Mutating a nanobody against a Mu-like prophage protein

The target was the Mu-like prophage FluMu N-terminal domain-containing protein from Hyphomicrobiales.

Target sequence: MKTVTILSDFSGYPNGKDERVFAKGDEPELSNEYADLLVSKGLAREVATPKSPAKAEPATPAQKDADA

Starting nanobody, numbered sequentially along the chain: QVQLVESGGGLVQAGGSLKVSCAASGRTSSINAMAWFRQAPGKEREFVSGISRDGRTKYADSVKGRFTISRDNTKNTVSLQMDSLKPEDTAVYYCAADDTPYLDMSIAAAYDYWGQGTQVTVSS

Folding the sequences together gives this model.
């Protein structure tokens, strides 16, 4: 399970059968697979981890890998 | 890759009928849902109708009872029969296709493949 921020109002079928309505700004907990689908479609983004500082986080040496 | 080609658009009088078609080519075995969206001048693109591989259909409220979507899975063609046309149906009609059953057919962001659009104009 992971939490995402919903970027647009939409409906989906997390289990392929049962409709679930999502509203922009919602932060639901979703299966890893469904959350990844929504992120790949631009409908959601992963919630930032609690470790991220309020200011710019120092990037790892391979920051492209960290931001993928 | 999937290519979508719309056809059948044109000018029609209010109360008339028109059929638009969309043919898919390429890696069509991965297509799950095909749908029609439309965009009128000065308006946002909106969902019109969709049909899944298993034949489940959905219609926007504004077109229910007037439009009928159909799909030929062997030819990967979707058609939209538009009856009782009104001037407010005037728009560019876009065919769209996706390969996932996990999002509602009305969501434009769910669709990976889009046609170039065909103009439908309904005169009063």
């Amino acid at each position: 399970m992971k939490t995402v921020t919903i970027l647009s109002d939409f409906s989906g079928y997390p289990n392929g059968k049962d409709e679930r309505v999502f509203a922009k700004g919602d932060e639901p907990e979703l299966s890893n697979e469904y959350a990844d689908l929504l992120v790949s479609k631009g409908l959601a983004r992963e919630v930032a981890t609690p470790k991220s500082p309020a200011k710019a986080e120092p990037a790892t040496p391979a920051q492209k890998d960290a931001d993928a | 890759q999937v290519q979508l080609v719309e056809s059948g658009g044109g000018l029609v009088q209010a109360g008339g009928s028109l059929k638009v078609s969309c043919a898919a080519s390429g890696r069509t075995s991965s297509i799950n849902a095909m749908a029609w969206f439309r965009q009128a001048p000065g308006k946002e693109r909106e969902f019109v109708s969709g049909i899944s591989r298993d034949g489940r259909t959905k219609y926007a409220d504004s077109v229910k009872g007037r439009f009928t979507i159909s799909r030929d899975n062997t030819k990967n063609t979707v058609s939209l029969q538009m009856d009782s046309l009104k001037p407010e149906d005037t728009a560019v009609y876009y065919c769209a296709a996706d390969d996932t059953p996990y999002l509602d057919m009305s969501i434009a962001a769910a669709y990976d493949y889009w046609g170039q659009g065909t103009q439908v104009t309904v005169s009063s």

All structures and binding effects were predicted by a model, and none was measured.

Candidate 1 changed I to L at position 107 in the binder's CDR3 loop, where isoleucine lay against target F10, S11 and L43. Carrying this mutation, the binder was predicted to bind better than the starting design. Leucine kept F10 and L43 and let go of S11. It branches farther from the backbone, which may have suited that hydrophobic pair. This became the running best.

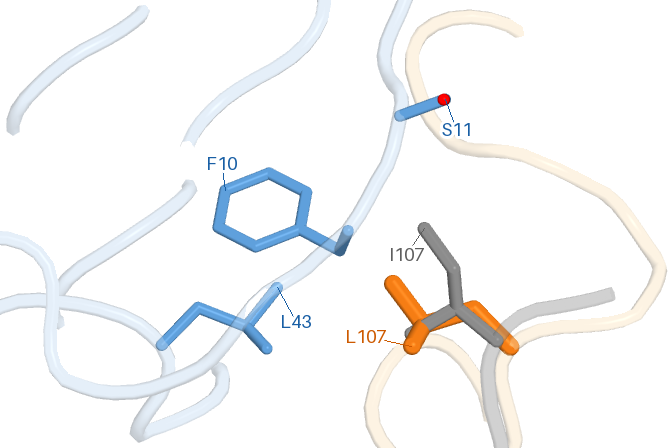
I to L at position 107, with the old side chain gray, the new one orange, and target F10, S11 and L43 blue. Here and below, any dashes link polar atoms that lie close in one sampled model; the discussion ignores those that don't recur across predictions.

Candidate 2 combined Y to R at position 102 with A to D at position 110. Binder Y102 touched target Y13, N15, G16, Y34 and L37, with backbone hydrogen bonds to Y13 and Y34. The backbone of binder A110 bonded to target K41. The variant showed poorer predicted binding and was dropped. It could not be placed reliably on the target, so neither mutation could be singled out.

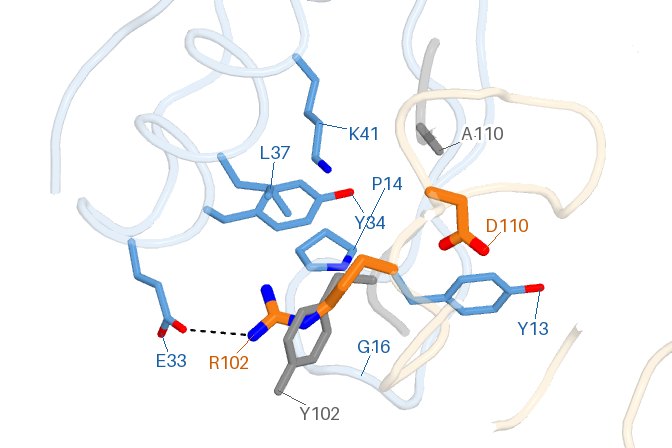
Y to R at position 102 and A to D at position 110, with target Y13, Y34, L37 and K41.

Candidate 3 changed A to L at position 33 in CDR1 and A to E at position 109 in CDR3. The first alanine had no lasting target contact, and the second touched target L43. What the pair did to modelled binding was strengthen it greatly. Binder L33 still made no steady contact, and E109 still touched target L43. Elsewhere, binder D98 gained a salt bridge to target K41, while binder Y102 left target L37. Extra negative charge near the lysine may have helped, or the leucine may have shifted CDR3, but neither mutation was made alone. Both joined L107 in the running best.

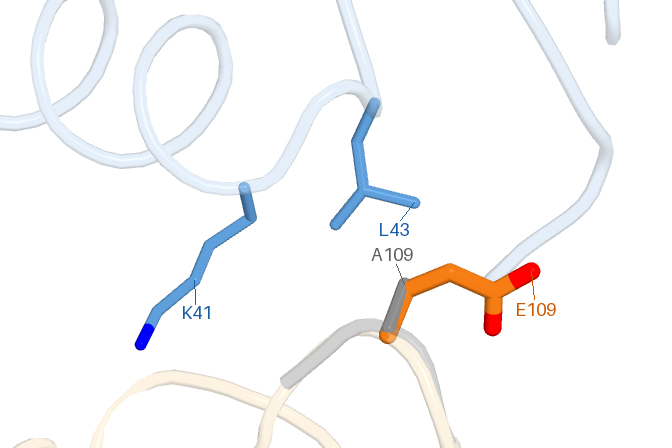
A to E at position 109, with target K41 and L43.

Candidate 4 changed E to I at position 109, where glutamate rested on target L43. The predicted binding outlook was strongly negative, so E109 stayed. Isoleucine also touched L43, while target L37 lost binder L103 and gained binder Y102. Since the L43 contact survived, glutamate probably contributed through its charge or its effect on loop shape.

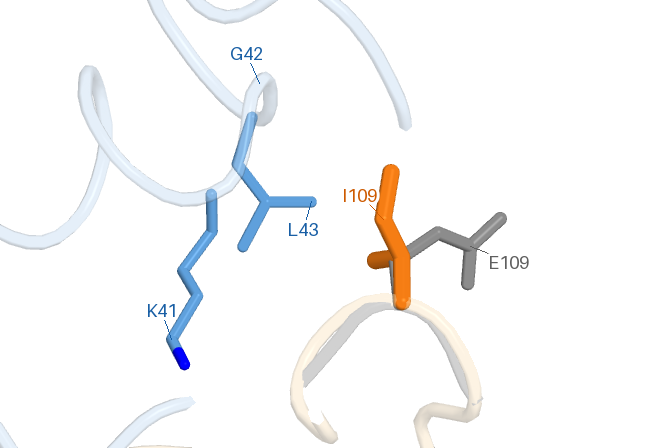
E to I at position 109, with the old binder laid onto the new pose beside target K41, G42 and L43.

Candidate 5 paired L to Y at position 103 with D to T at position 104. Binder L103 sat among target F10, L37, K41 and L43. Binder D104 touched target S11, shared a backbone hydrogen bond with it, and lay near the like charge of target E19. Carrying both mutations, the binder was expected to bind far worse, and they were discarded. No dependable pose emerged. Tyrosine may have been too bulky for the leucine's niche, though threonine could also have contributed.

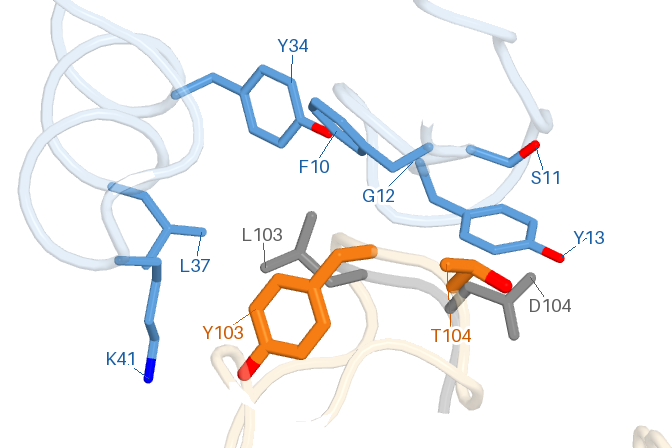
L to Y at position 103 and D to T at position 104, with target F10, S11, L37 and K41.

Candidate 6 changed D to E at position 98 and L to P at position 107. The aspartate had bridged to target K41, and the leucine had covered target F10 and L43. The variant showed far poorer computed binding and was set aside. Its placement was uncertain. Proline may have distorted the loop, or the longer acid may have misaligned the bridge.

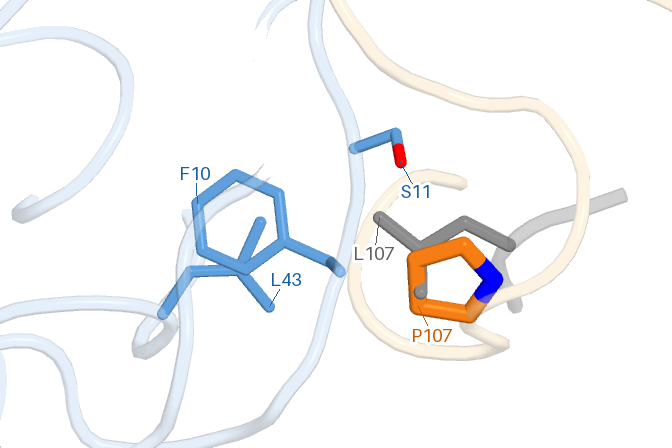
L to P at position 107, with target F10, S11 and L43.

Candidate 7 changed D to Y at position 104, replacing the residue bonded to target S11 and close to target E19. What this did to predicted binding was weaken it sharply, so D104 stayed. No trustworthy complex was found. Any relief of charge repulsion was apparently outweighed, perhaps because aspartate helped shape the loop for backbone pairing.

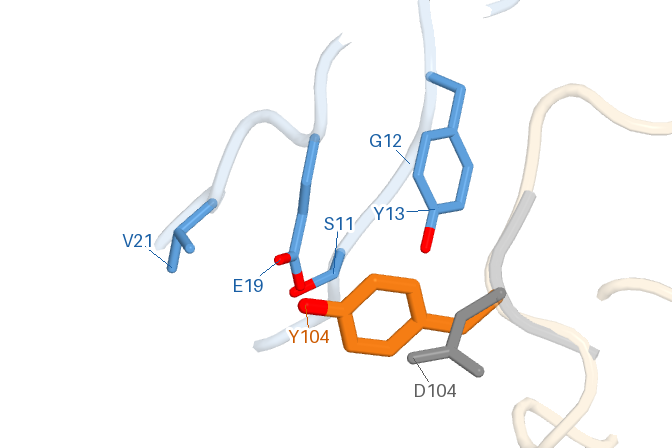
D to Y at position 104, overlaid on the earlier pose beside target S11, Y13 and E19.

Candidate 8 combined Y to P at position 102 with E to Q at position 109. The tyrosine had engaged target Y13, G16 and Y34, and the glutamate target L43. The computed binding outlook was strongly negative, and neither mutation was kept. The binding geometry was unresolved. Proline lacks a backbone NH to donate a hydrogen bond and glutamine lacks the charge, so either loss could have mattered.

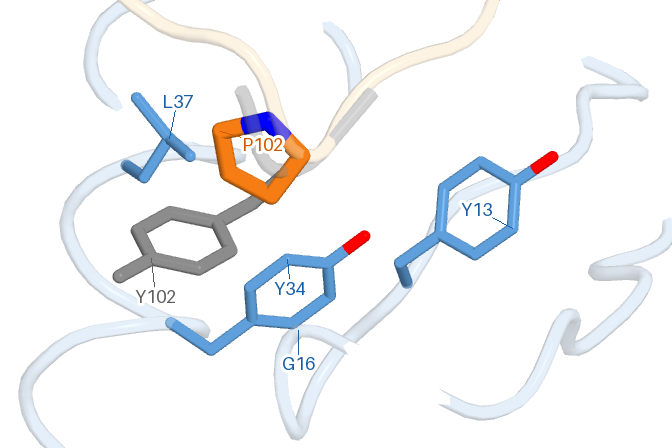
Y to P at position 102, with target Y13, G16, Y34 and L37.

Candidate 9 changed L to V at position 107, which touched target F10 and L43, and D to Q at position 112, which formed a salt bridge with target K41. Carrying these, the binder was predicted to bind worse than the running best, which stood. Valine retained both hydrophobic partners, but glutamine made no steady contact, and binder T100 and L103 gave up target L37 as Y102 gained it. The lost bridge was a plausible cause, though the smaller valine could have shared the blame.

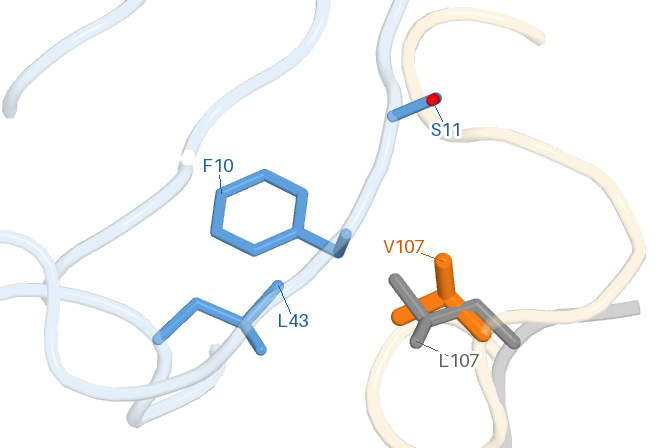
L to V at position 107, with target F10, S11 and L43.

Candidate 10 changed L to K at position 107, again over target F10 and L43. The variant showed far poorer modelled binding and was rejected. It had no reliable pose, but a charged side chain probably suited this hydrophobic patch badly.

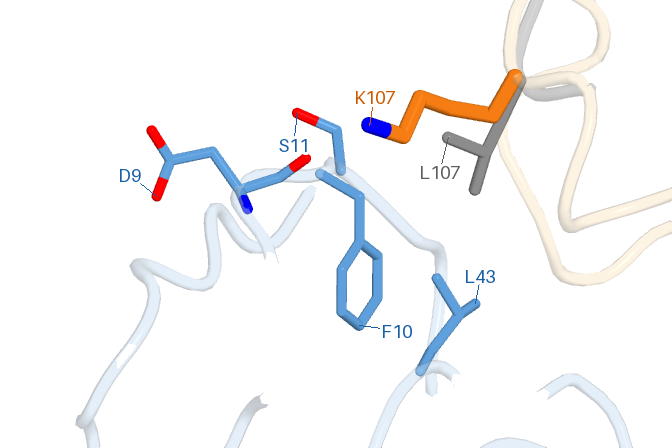
L to K at position 107, overlaid on the earlier pose beside target D9, F10 and L43.

Candidate 11 paired L to R at position 103 with D to G at position 104. The leucine had nestled among target F10, L37, K41 and L43, and the aspartate had bonded to target S11. What the pair did to expected binding was weaken it greatly, and both were dropped. The complex could not be modelled with confidence. Arginine may have brought charge into a hydrophobic niche beside a lysine, and glycine may have loosened the loop.

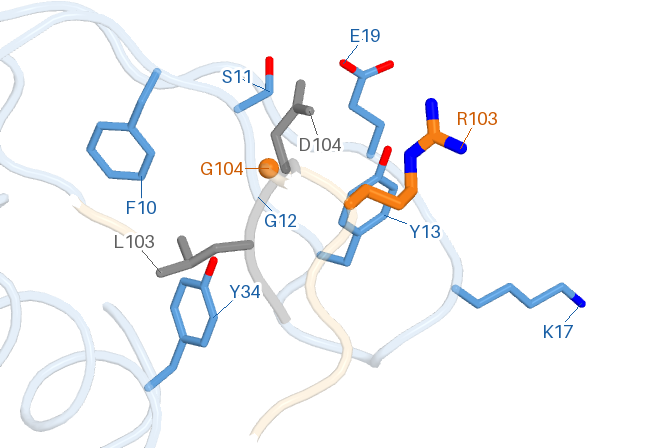
L to R at position 103 and D to G at position 104, overlaid on the earlier pose beside target F10, S11 and E19.

Candidate 12 changed L to M at position 103, in that same niche. The predicted binding outlook was strongly negative, so leucine stayed. Methionine kept target F10 and reached L38 but lost L37, K41 and L43. Hydrophobicity alone seemed insufficient without leucine's branched shape.

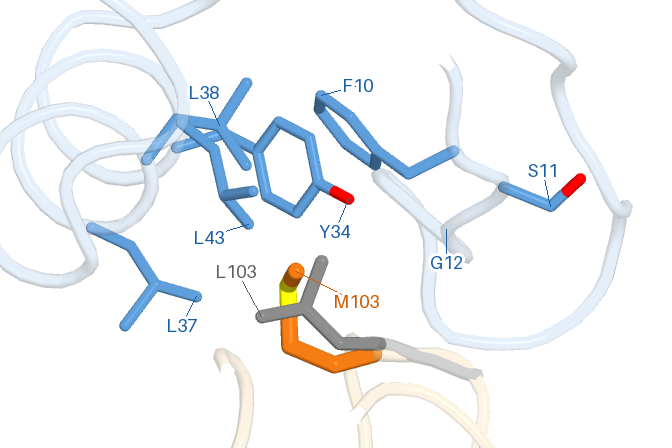
L to M at position 103, with target F10, L37, L38 and L43.

Candidate 13 changed D to R at position 98 and D to E at position 104, the partners of target K41 and S11 respectively. Carrying both, the binder was computed to bind far worse, and neither was retained. No convincing pose was obtained. Arginine would be expected to repel K41, although its effect could not be separated from that of lengthening the other acid.

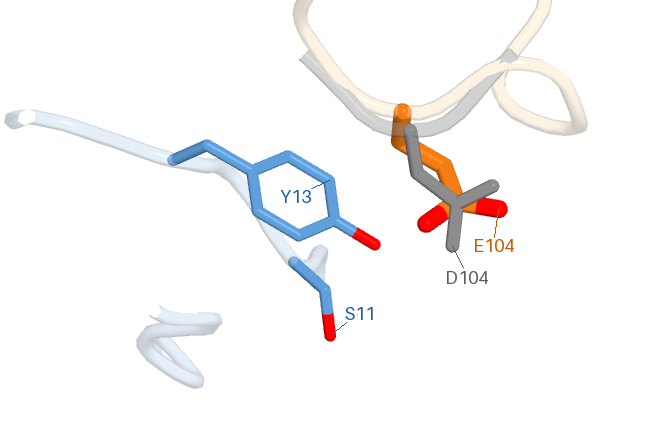
D to E at position 104, overlaid on the earlier pose beside target S11 and Y13.

Candidate 14 combined Y to P at position 102 with D to E at position 112. The tyrosine had bonded to target Y13 and Y34, and the aspartate had bridged to target K41. The variant showed far poorer predicted binding and was discarded. Its position on the target was uncertain. Proline, shared with candidate 8, was the likelier cause but was never tested alone.

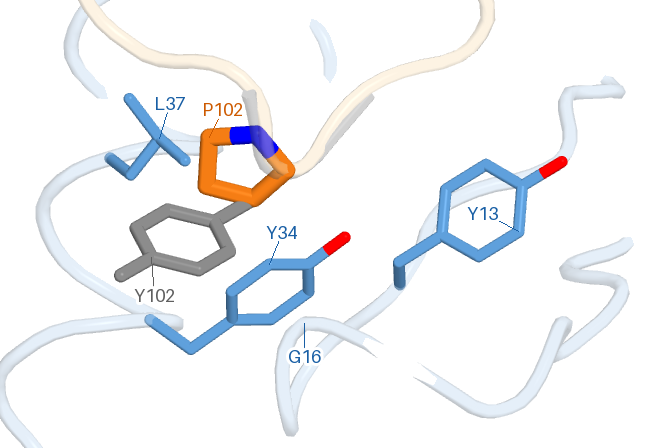
Y to P at position 102, overlaid on the earlier pose beside target Y13, G16 and Y34.

Candidate 15 changed L to I at position 103, where leucine spanned the target's strand residue F10, helix residues L37 and K41, and loop residue L43. The modelled binding outlook was negative, and leucine remained. Isoleucine gained target L38 but lost F10, while target L37 passed from binder T100 to Y102. Branching nearer the backbone may have kept the side chain from reaching strand and helix together.

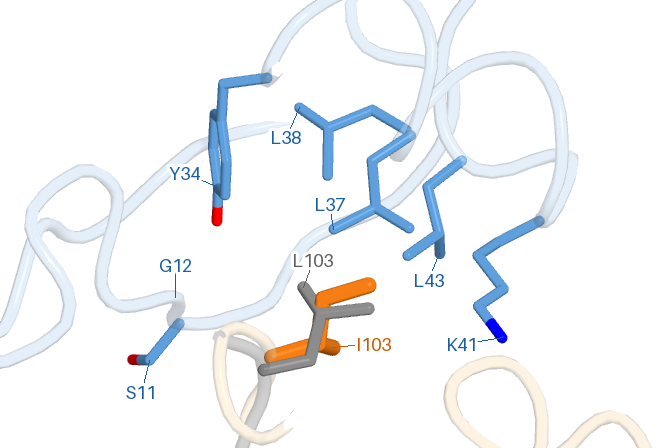
L to I at position 103, with target L37, L38, K41 and L43.

Candidate 16 changed Y to G at position 102 and L to I at position 103. The tyrosine had lain against target Y13, G16 and Y34, next to the leucine's niche. What these did to predicted binding was weaken it greatly, and both were rejected. Glycine preserved the backbone hydrogen bonds but none of the packing, and isoleucine made the same contacts as before. The larger drop than with isoleucine alone suggested that tyrosine's ring, or its stiffer backbone, mattered.

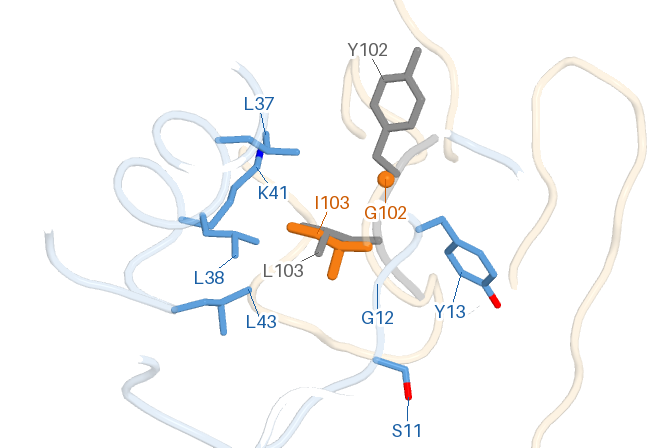
Y to G at position 102 and L to I at position 103, with target Y13, L37, L38 and L43.

Candidate 17 paired P to A at position 101 with L to Y at position 103. The proline had only grazed target Y13, while the leucine had filled the niche by target F10 and L43. The expected binding outlook was strongly negative, and neither was adopted. No reliable arrangement emerged. Tyrosine may again have crowded the niche, and losing proline may have relaxed the loop.

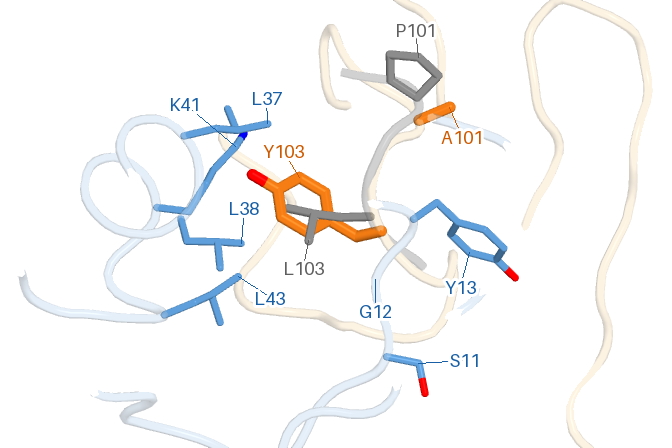
P to A at position 101 and L to Y at position 103, with target Y13, L37, K41 and L43.

Candidate 18 changed T to H at position 100, which touched target L37, and L to I at position 107, which touched target F10 and L43. Carrying these, the binder was predicted to bind far worse, and both were dropped. Histidine kept target L37, but binder L103 lost it, and isoleucine lost target L43. This fitted the earlier preference for leucine at position 107, though histidine's bulk may also have disturbed the packing.

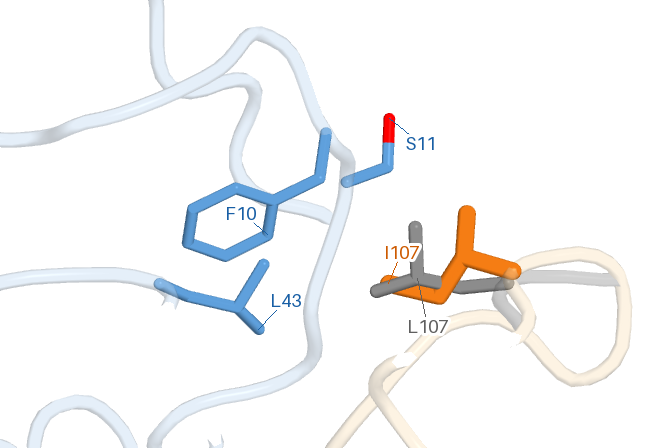
L to I at position 107, with target F10, S11 and L43.

The best design overall was candidate 3, carrying A to L at position 33, I to L at position 107 and A to E at position 109. It was predicted to bind far better than the start, with moderate confidence in its modelled interface.

Final sequence: QVQLVESGGGLVQAGGSLKVSCAASGRTSSINLMAWFRQAPGKEREFVSGISRDGRTKYADSVKGRFTISRDNTKNTVSLQMDSLKPEDTAVYYCAADDTPYLDMSLAEAYDYWGQGTQVTVSS

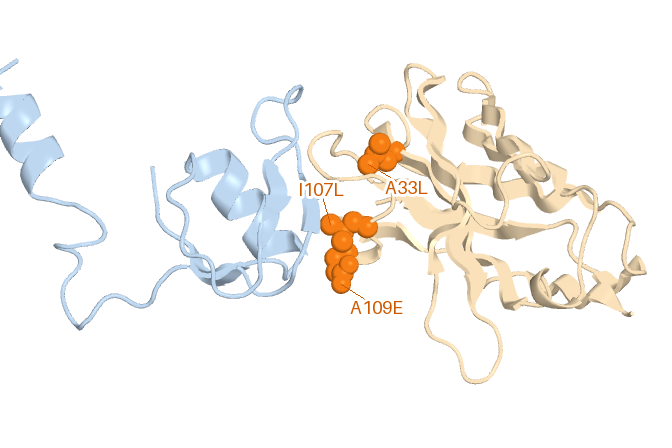
The final complex, with the target pale blue, the binder pale orange and the side chains that differ from the start as orange spheres.

The predictions favored a binder whose CDR3 laid its backbone along target S11 and Y13, using D104 and Y102, with the tyrosine also packed against target Y13, G16 and Y34. They favored leucine at binder positions 103 and 107 over target F10 and L43, where even similar hydrophobic residues did less well, and retained binder T100 against target L37. Target K41 was held by salt bridges from binder D98 and D112 and by the backbone of A110, with glutamate preferred to isoleucine at nearby position 109. Binder L33 had no established role. The predictions argued against a positive charge at position 107, a reshaped side chain at 103, and replacing D104 despite its closeness to target E19. Less directly, the paired mutations argued against losing the ring at position 102 or altering the aspartates around target K41.